A methionine on an exposed strand marks the binding site on this target, a DUF3168 domain-containing protein from a Candidatus Bathyarchaeota archaeon. Around it, strands mix aliphatic and charged side chains, and a neighbouring loop carries several aromatic rings. The binder is a helical minibinder of 94 residues. All structures and effects described here are computed predictions, and binding has not been measured.

Target sequence: MLKEISDTIISLLRSDPMLQSRVKAWFRGYPRVFEKYPYIAVIWIGGDITYTGGIFEYRNDYEVLIVDLKPNPEEVEDSVMELSERVYDILSSRQDLNGIVDDSKLIRWDSECMKIGEGFIKGVRMVLRIRMILHKP

Starting binder: MSLLEKIVEDVYEIMRKIGLEVSREEIARAVSKYVGPEDLEEVSKAARFFSRGGVGATPEEVVALLRKLGAENEAFRLLRKAVEELVELGLRNQ

Co-folded model of the target and the binder:
Amino acid sequence: MLKEISDTIISLLRSDPMLQSRVKAWFRGYPRVFEKYPYIAVIWIGGDITYTGGIFEYRNDYEVLIVDLKPNPEEVEDSVMELSERVYDILSSRQDLNGIVDDSKLIRWDSECMKIGEGFIKGVRMVLRIRMILHKP
Amino acid sequence: MSLLEKIVEDVYEIMRKIGLEVSREEIARAVSKYVGPEDLEEVSKAARFFSRGGVGATPEEVVALLRKLGAENEAFRLLRKAVEELVELGLRNQ
Repeated sequence: MLKEISDTIISLLRSDPMLQSRVKAWFRGYPRVFEKYPYIAVIWIGGDITYTGGIFEYRNDYEVLIVDLKPNPEEVEDSVMELSERVYDILSSRQDLNGIVDDSKLIRWDSECMKIGEGFIKGVRMVLRIRMILHKP
Repeated sequence: MSLLEKIVEDVYEIMRKIGLEVSREEIARAVSKYVGPEDLEEVSKAARFFSRGGVGATPEEVVALLRKLGAENEAFRLLRKAVEELVELGLRNQ
């Protein structure tokens, strides 16, 4: 279930022609290489289960990271904004993740930019909240 | 929340993600050892960036990633020193 959700998020993003052509590395889980930019990672970061009246509600949060490195701050800002807007559009238009979950929402965006060597690295973190409702007999 | 407190929370999250238990007080001590007041803002950005981005799956991978970033940025270098000490402490606590 958790792996299937992660695979579906990655598949939705990787099937997009713009992201497919622009993104140089894709990670399921924490990225292990900082040599290819831009990259996108999809990470399960936690969740909970609540039970009320015979109904299980599963909440799982996934992080979608978008990171790029460019020679100047304006270039990295523009690149990451463009990639992030496309990721947002894809995920927000497919809230049931092709029918494998009951709901998904992007609940938070934040970003940081730092100088690294002679360039600028910028990352955007998006948190996608997954909701699934299961009934017990 | 102070800059030091923000750093402590981000480092706590890093340690949690790699499965090491260290207290917030232990983290504050390690960070304060290497990060002076003049460095707090930049280290806060580095901790936020790393805790939300390029965290490895193992303690060794986390230190290696911080060392790589720290070769190009002083704030990541200082963060690496604190995290390296905390990894050693966390491994002893197991």

At the start, binder helix 3 lies across the strands, with K45 and A46 against that methionine, target M114. Helix 4 runs from target R32 and F34 to I116 and G117, and helix 5 adds F76. Substitutions always refer to the binder. Each variant is compared with the reference, the best design up to that point.

E42Y/F49N is expected to reduce affinity. In the reference, binder F49 rests on target I121, while E42 only grazes target M114. The variant cannot be placed reliably on the target, so its contacts are unknown. Trading a hydrophobic ring for a small amide is a plausible cost, though either substitution could be responsible.

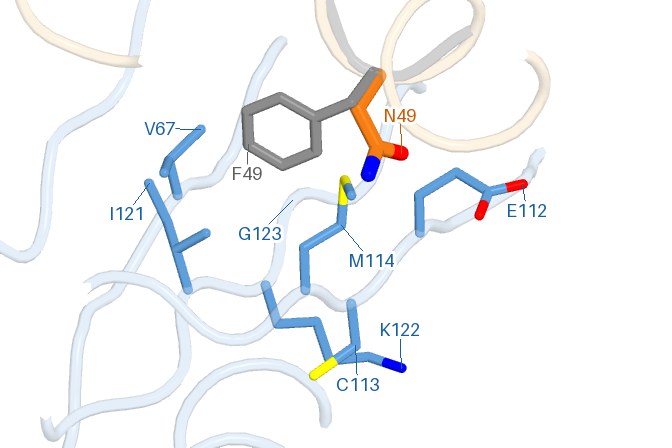
F49N overlaid on the reference pose near target M114 and I121, with the old side chain gray, the new one orange and target residues blue. Dashes in these pictures mark polar contacts in a single prediction; only those that persist from model to model count as bonds in the text.

With G54D/E72A/F76M, the modelled interaction gets weaker. Binder G54 originally sits at the fringe of target P31 and F34, E72 lies against target I116 and hydrogen-bonds to the G117 backbone, and F76 covers target M114 and I116. No dependable pose emerges, and the three effects cannot be separated.

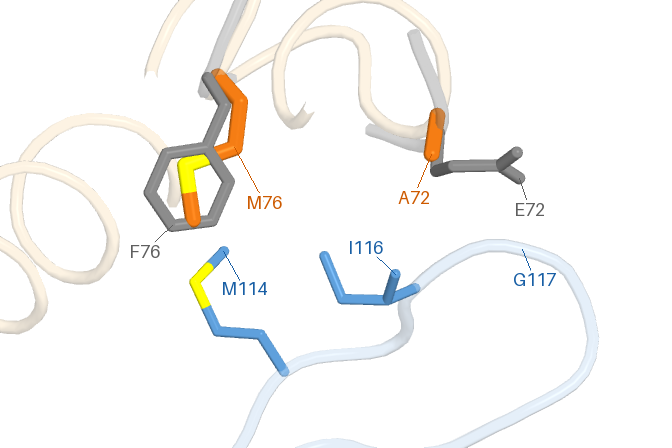
E72A and F76M overlaid on the reference pose, beside target M114, I116 and G117.

E42M/F49Q/E72A also weakens the modelled interaction. A polar amide again replaces the ring on target I121, and alanine removes most of the side chain beside target I116. These losses may matter, but the variant's placement is too uncertain to show them.

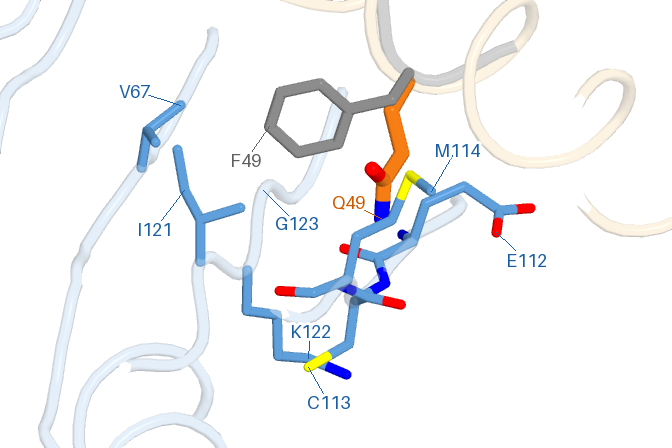
F49Q overlaid on the reference pose, among target E112, M114 and I121.

G53F is expected to enhance affinity greatly. Where glycine hardly reaches the target, phenylalanine contacts target L65, V67, E112, G123, V124 and R125, and its backbone hydrogen-bonds to target Y39. Binder F49 also gains contact with target M114. The ring appears to fill a hollow over target G123, which has no side chain, burying nonpolar surface on both partners. This variant becomes the reference.

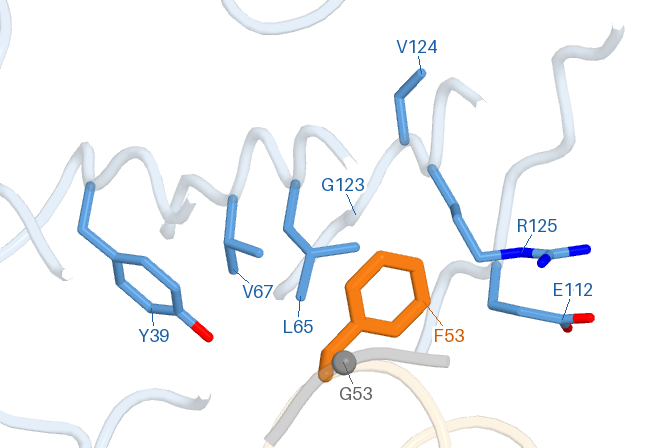
G53F with target Y39, L65, V67, E112, G123 and R125.

The modelled interaction gets much stronger with E61T/L65Y/E72D. Binder T61 lies against target R32 and F34, where glutamate only brushed R32. Position 65 moves from target R32 and V33 to F34 and gains a hydrogen bond to target Y37, while D72 keeps the backbone bond to target G117. Binder V55 and A57 also settle on target Y30, and A57 forms a backbone hydrogen bond with target P31. A closer fit along the aromatic loop probably outweighs the losses, which include the salt bridge from binder K68 to target E35. All three substitutions carry forward.

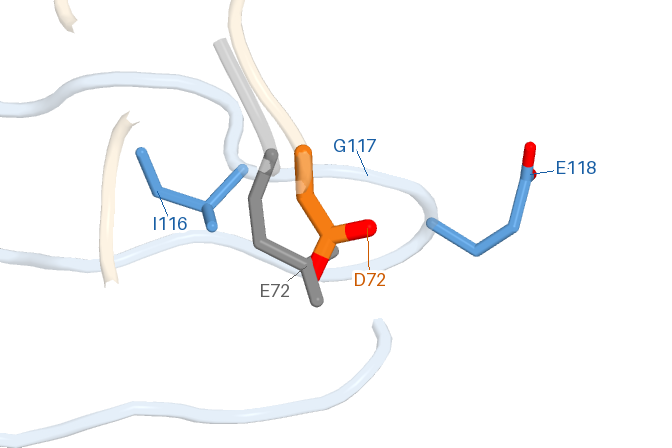
E72D beside target I116, G117 and E118.

F53E/D72E is expected to reduce affinity sharply. E53 loses the contacts with target Y39, L65 and V67 and brings a negative charge close to target E112. Position 72 keeps its contacts, so the likelier cause is a carboxylate in a partly hydrophobic hollow with an acidic rim.

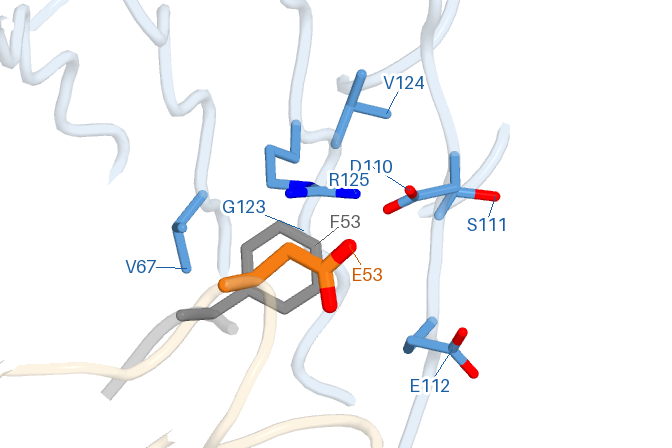
F53E among target V67, E112, G123 and R125.

F76K alone makes the modelled interaction much weaker. Lysine still touches target M114 and adds a hydrogen bond to the target K115 backbone, but it leaves I116. Binder K45 also loses target M114, and V55 and A57 lose target Y30. The new polar bond seems a poor exchange for a ring spanning two hydrophobic side chains.

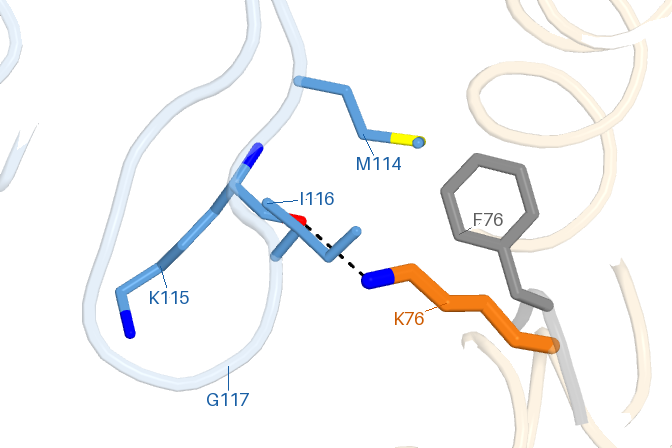
F76K beside target M114, K115 and I116.

For F49L/T61I/D72E, the prediction is reduced affinity. L49 contacts target E112, C113, M114 and I121 but no longer reaches K122. Binder I61 keeps threonine's partners, whereas E72 lacks the backbone bond to target G117, and binder R48 loses its salt bridge to target E112. This variant alone cannot assign the loss to one substitution.

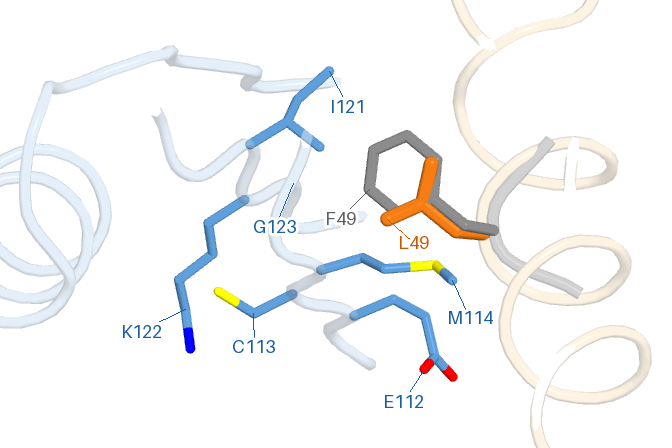
F49L among target E112, C113, M114, I121 and K122.

On its own, F49L is expected to reduce affinity substantially. Leucine here touches only target F34 and I121, giving up E112, M114 and K122. The salt bridge from binder R52 to target E112 and the bond from binder A57 to target P31 also disappear. Hydrophobicity alone appears insufficient at position 49, where the broad ring may help seat helix 3.

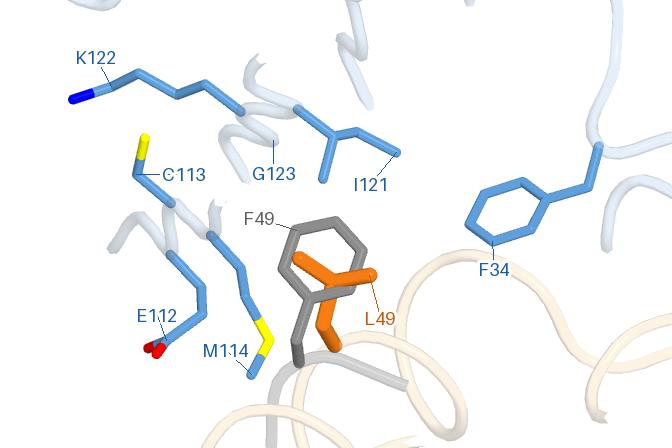
F49L with target F34, E112, M114, I121 and K122.

A57G/N73S leaves the modelled interaction far weaker. Glycine loses alanine's contact with target R32 and the backbone bond to P31, and scarcely meets Y30. Serine loses asparagine's hydrogen bond to the target K115 backbone and most of its contact with I116. A more flexible loop and a shorter polar side chain could each contribute.

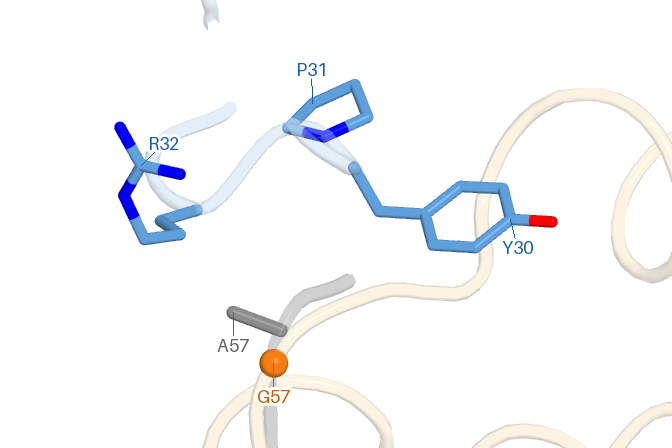
A57G beside target Y30, P31 and R32.

F76L is expected to reduce affinity. Leucine holds target M114 but misses I116, and binder N73 loses that contact too. The penalty is smaller than with lysine, which suggests that nonpolar character helps here but that spanning both target side chains also matters.

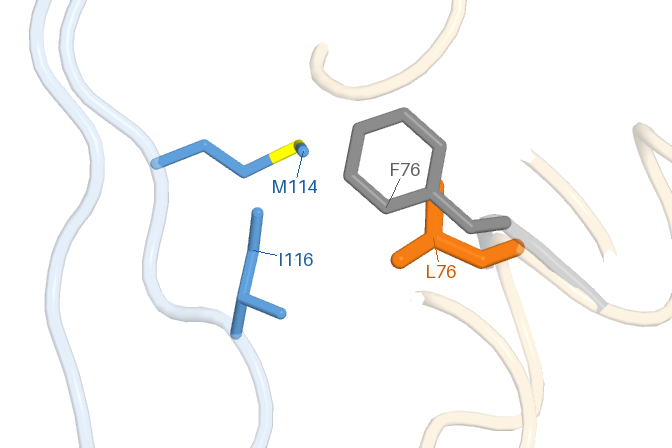
F76L next to target M114 and I116.

With F53H/T61I/D72E, predicted affinity stays about the same. Histidine retains the backbone bond to target Y39 and the contacts with E112 and G123 through R125, but not those with target L65 and V67. Binder positions 61 and 72 keep their partners. A smaller flat ring seems to fit the hollow, though the other substitutions could mask a cost. The reference is unchanged.

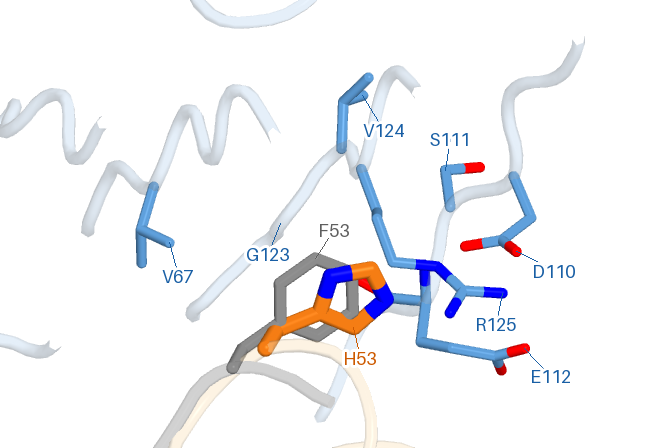
F53H among target V67, E112, G123 and R125.

G54A/Y65Q likewise makes little difference to the modelled interaction. Glutamine reproduces tyrosine's contact with target F34 and its hydrogen bond to Y37, while A54 only skims target F34 and Y39. Binder F53 shifts from target L65 and V67 toward D110. Neither substitution is kept.

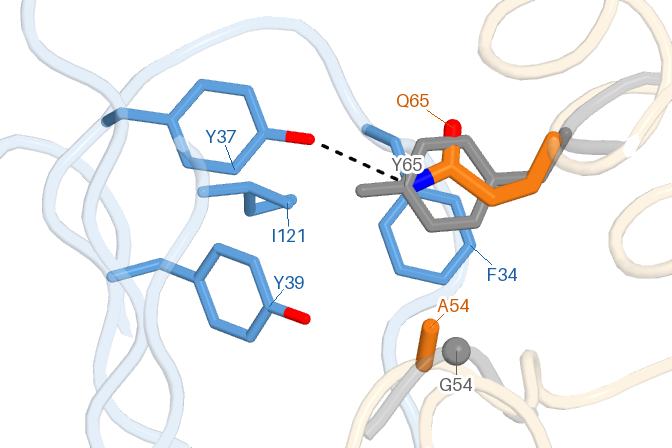
Y65Q and G54A near target F34, Y37 and Y39.

Y65Q by itself is expected to reduce affinity markedly. Glutamine now leaves target F34 and Y37 to bond with the backbone of P31 and R32. Binder A57 loses its own bond to target P31, and both V55 and A57 come off target Y30. The flexible amide may compete with the binder loop for the same backbone. The previous variant implies that A54 offsets this, although its sparse contacts do not explain how.

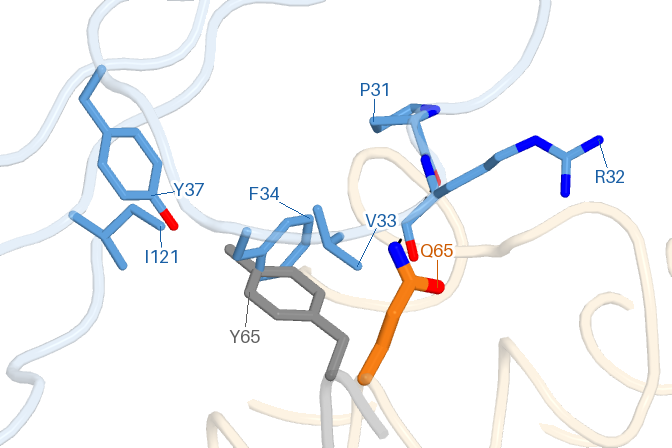
Y65Q with target P31, R32, F34 and Y37.

Under R52H/F53I/D72Q, the modelled interaction gets much weaker. H52 touches target R125 but lacks arginine's salt bridge to E112, and I53 reaches only target E112 and G123. Q72 preserves the contacts at its position. Branched isoleucine probably fills the hollow less well than a ring, and the lost charge pair may add to the cost.

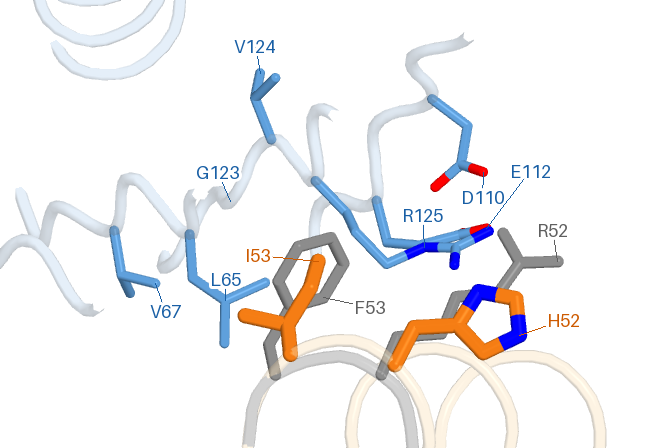
F53I and R52H among target L65, V67, E112, G123 and R125.

A large reduction in affinity is expected from R48Q/R52I/F76W. Both salt bridges to target E112 vanish, leaving a hydrogen bond from Q48. Tryptophan still covers target M114 and I116, but binder D72 loses its contact with I116 and its backbone bond to G117. Lost charge pairing and crowding by the larger ring are both plausible causes.

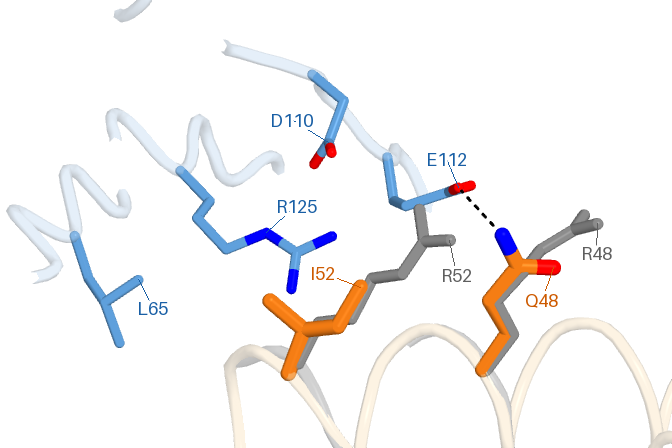
R52I and R48Q near target D110, E112 and R125.

T61I/D72E is expected to enhance affinity. I61 still lies on target R32 and F34, and E72 keeps the contact with target I116 and the backbone bond to G117, so the contacts do not explain the gain. Isoleucine may bury more nonpolar surface than threonine. Both substitutions are kept. Since this pair also accompanies F53H in a variant with no net change, histidine probably does carry a cost relative to phenylalanine.

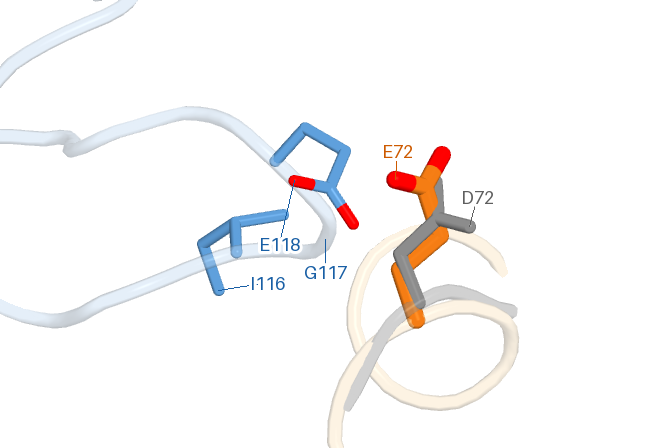
D72E beside target I116, G117 and E118.

This last variant is the best design overall, with a confidently predicted interface and a modelled interaction far stronger than at the start. Its net substitutions are G53F/E61I/L65Y, as position 72 has returned to glutamate.

Final binder: MSLLEKIVEDVYEIMRKIGLEVSREEIARAVSKYVGPEDLEEVSKAARFFSRFGVGATPEIVVAYLRKLGAENEAFRLLRKAVEELVELGLRNQ

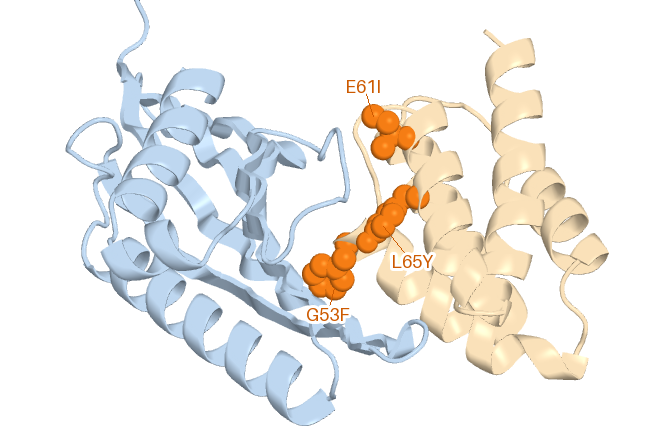
The final complex, with the target pale blue, the binder pale orange and side chains that differ from the start as orange spheres.

The predictions favor a binder that presents three phenylalanines to the target's strands: F53 in the hollow over G123 beside V67, F49 across M114 and I121, and F76 bridging M114 and I116. Next to these, binder R48 and R52 pair with target E112, although their contribution is never isolated. Along the target's aromatic loop, the favored combination is binder I61 against R32 and F34, with binder Y65 touching F34 and hydrogen-bonding to Y37. Binder A57, E72 and N73 secure the edges through hydrogen bonds to the target backbone at P31, G117 and K115.

The changes to avoid, by the same predictions, are leucine or polar amides at binder position 49, lysine or leucine at 76, and glutamine at 65 without alanine at 54. Position 53 should not be left as glycine, and variants with an acidic or branched side chain there fare poorly, as do those that remove the arginines or shorten both A57 and N73.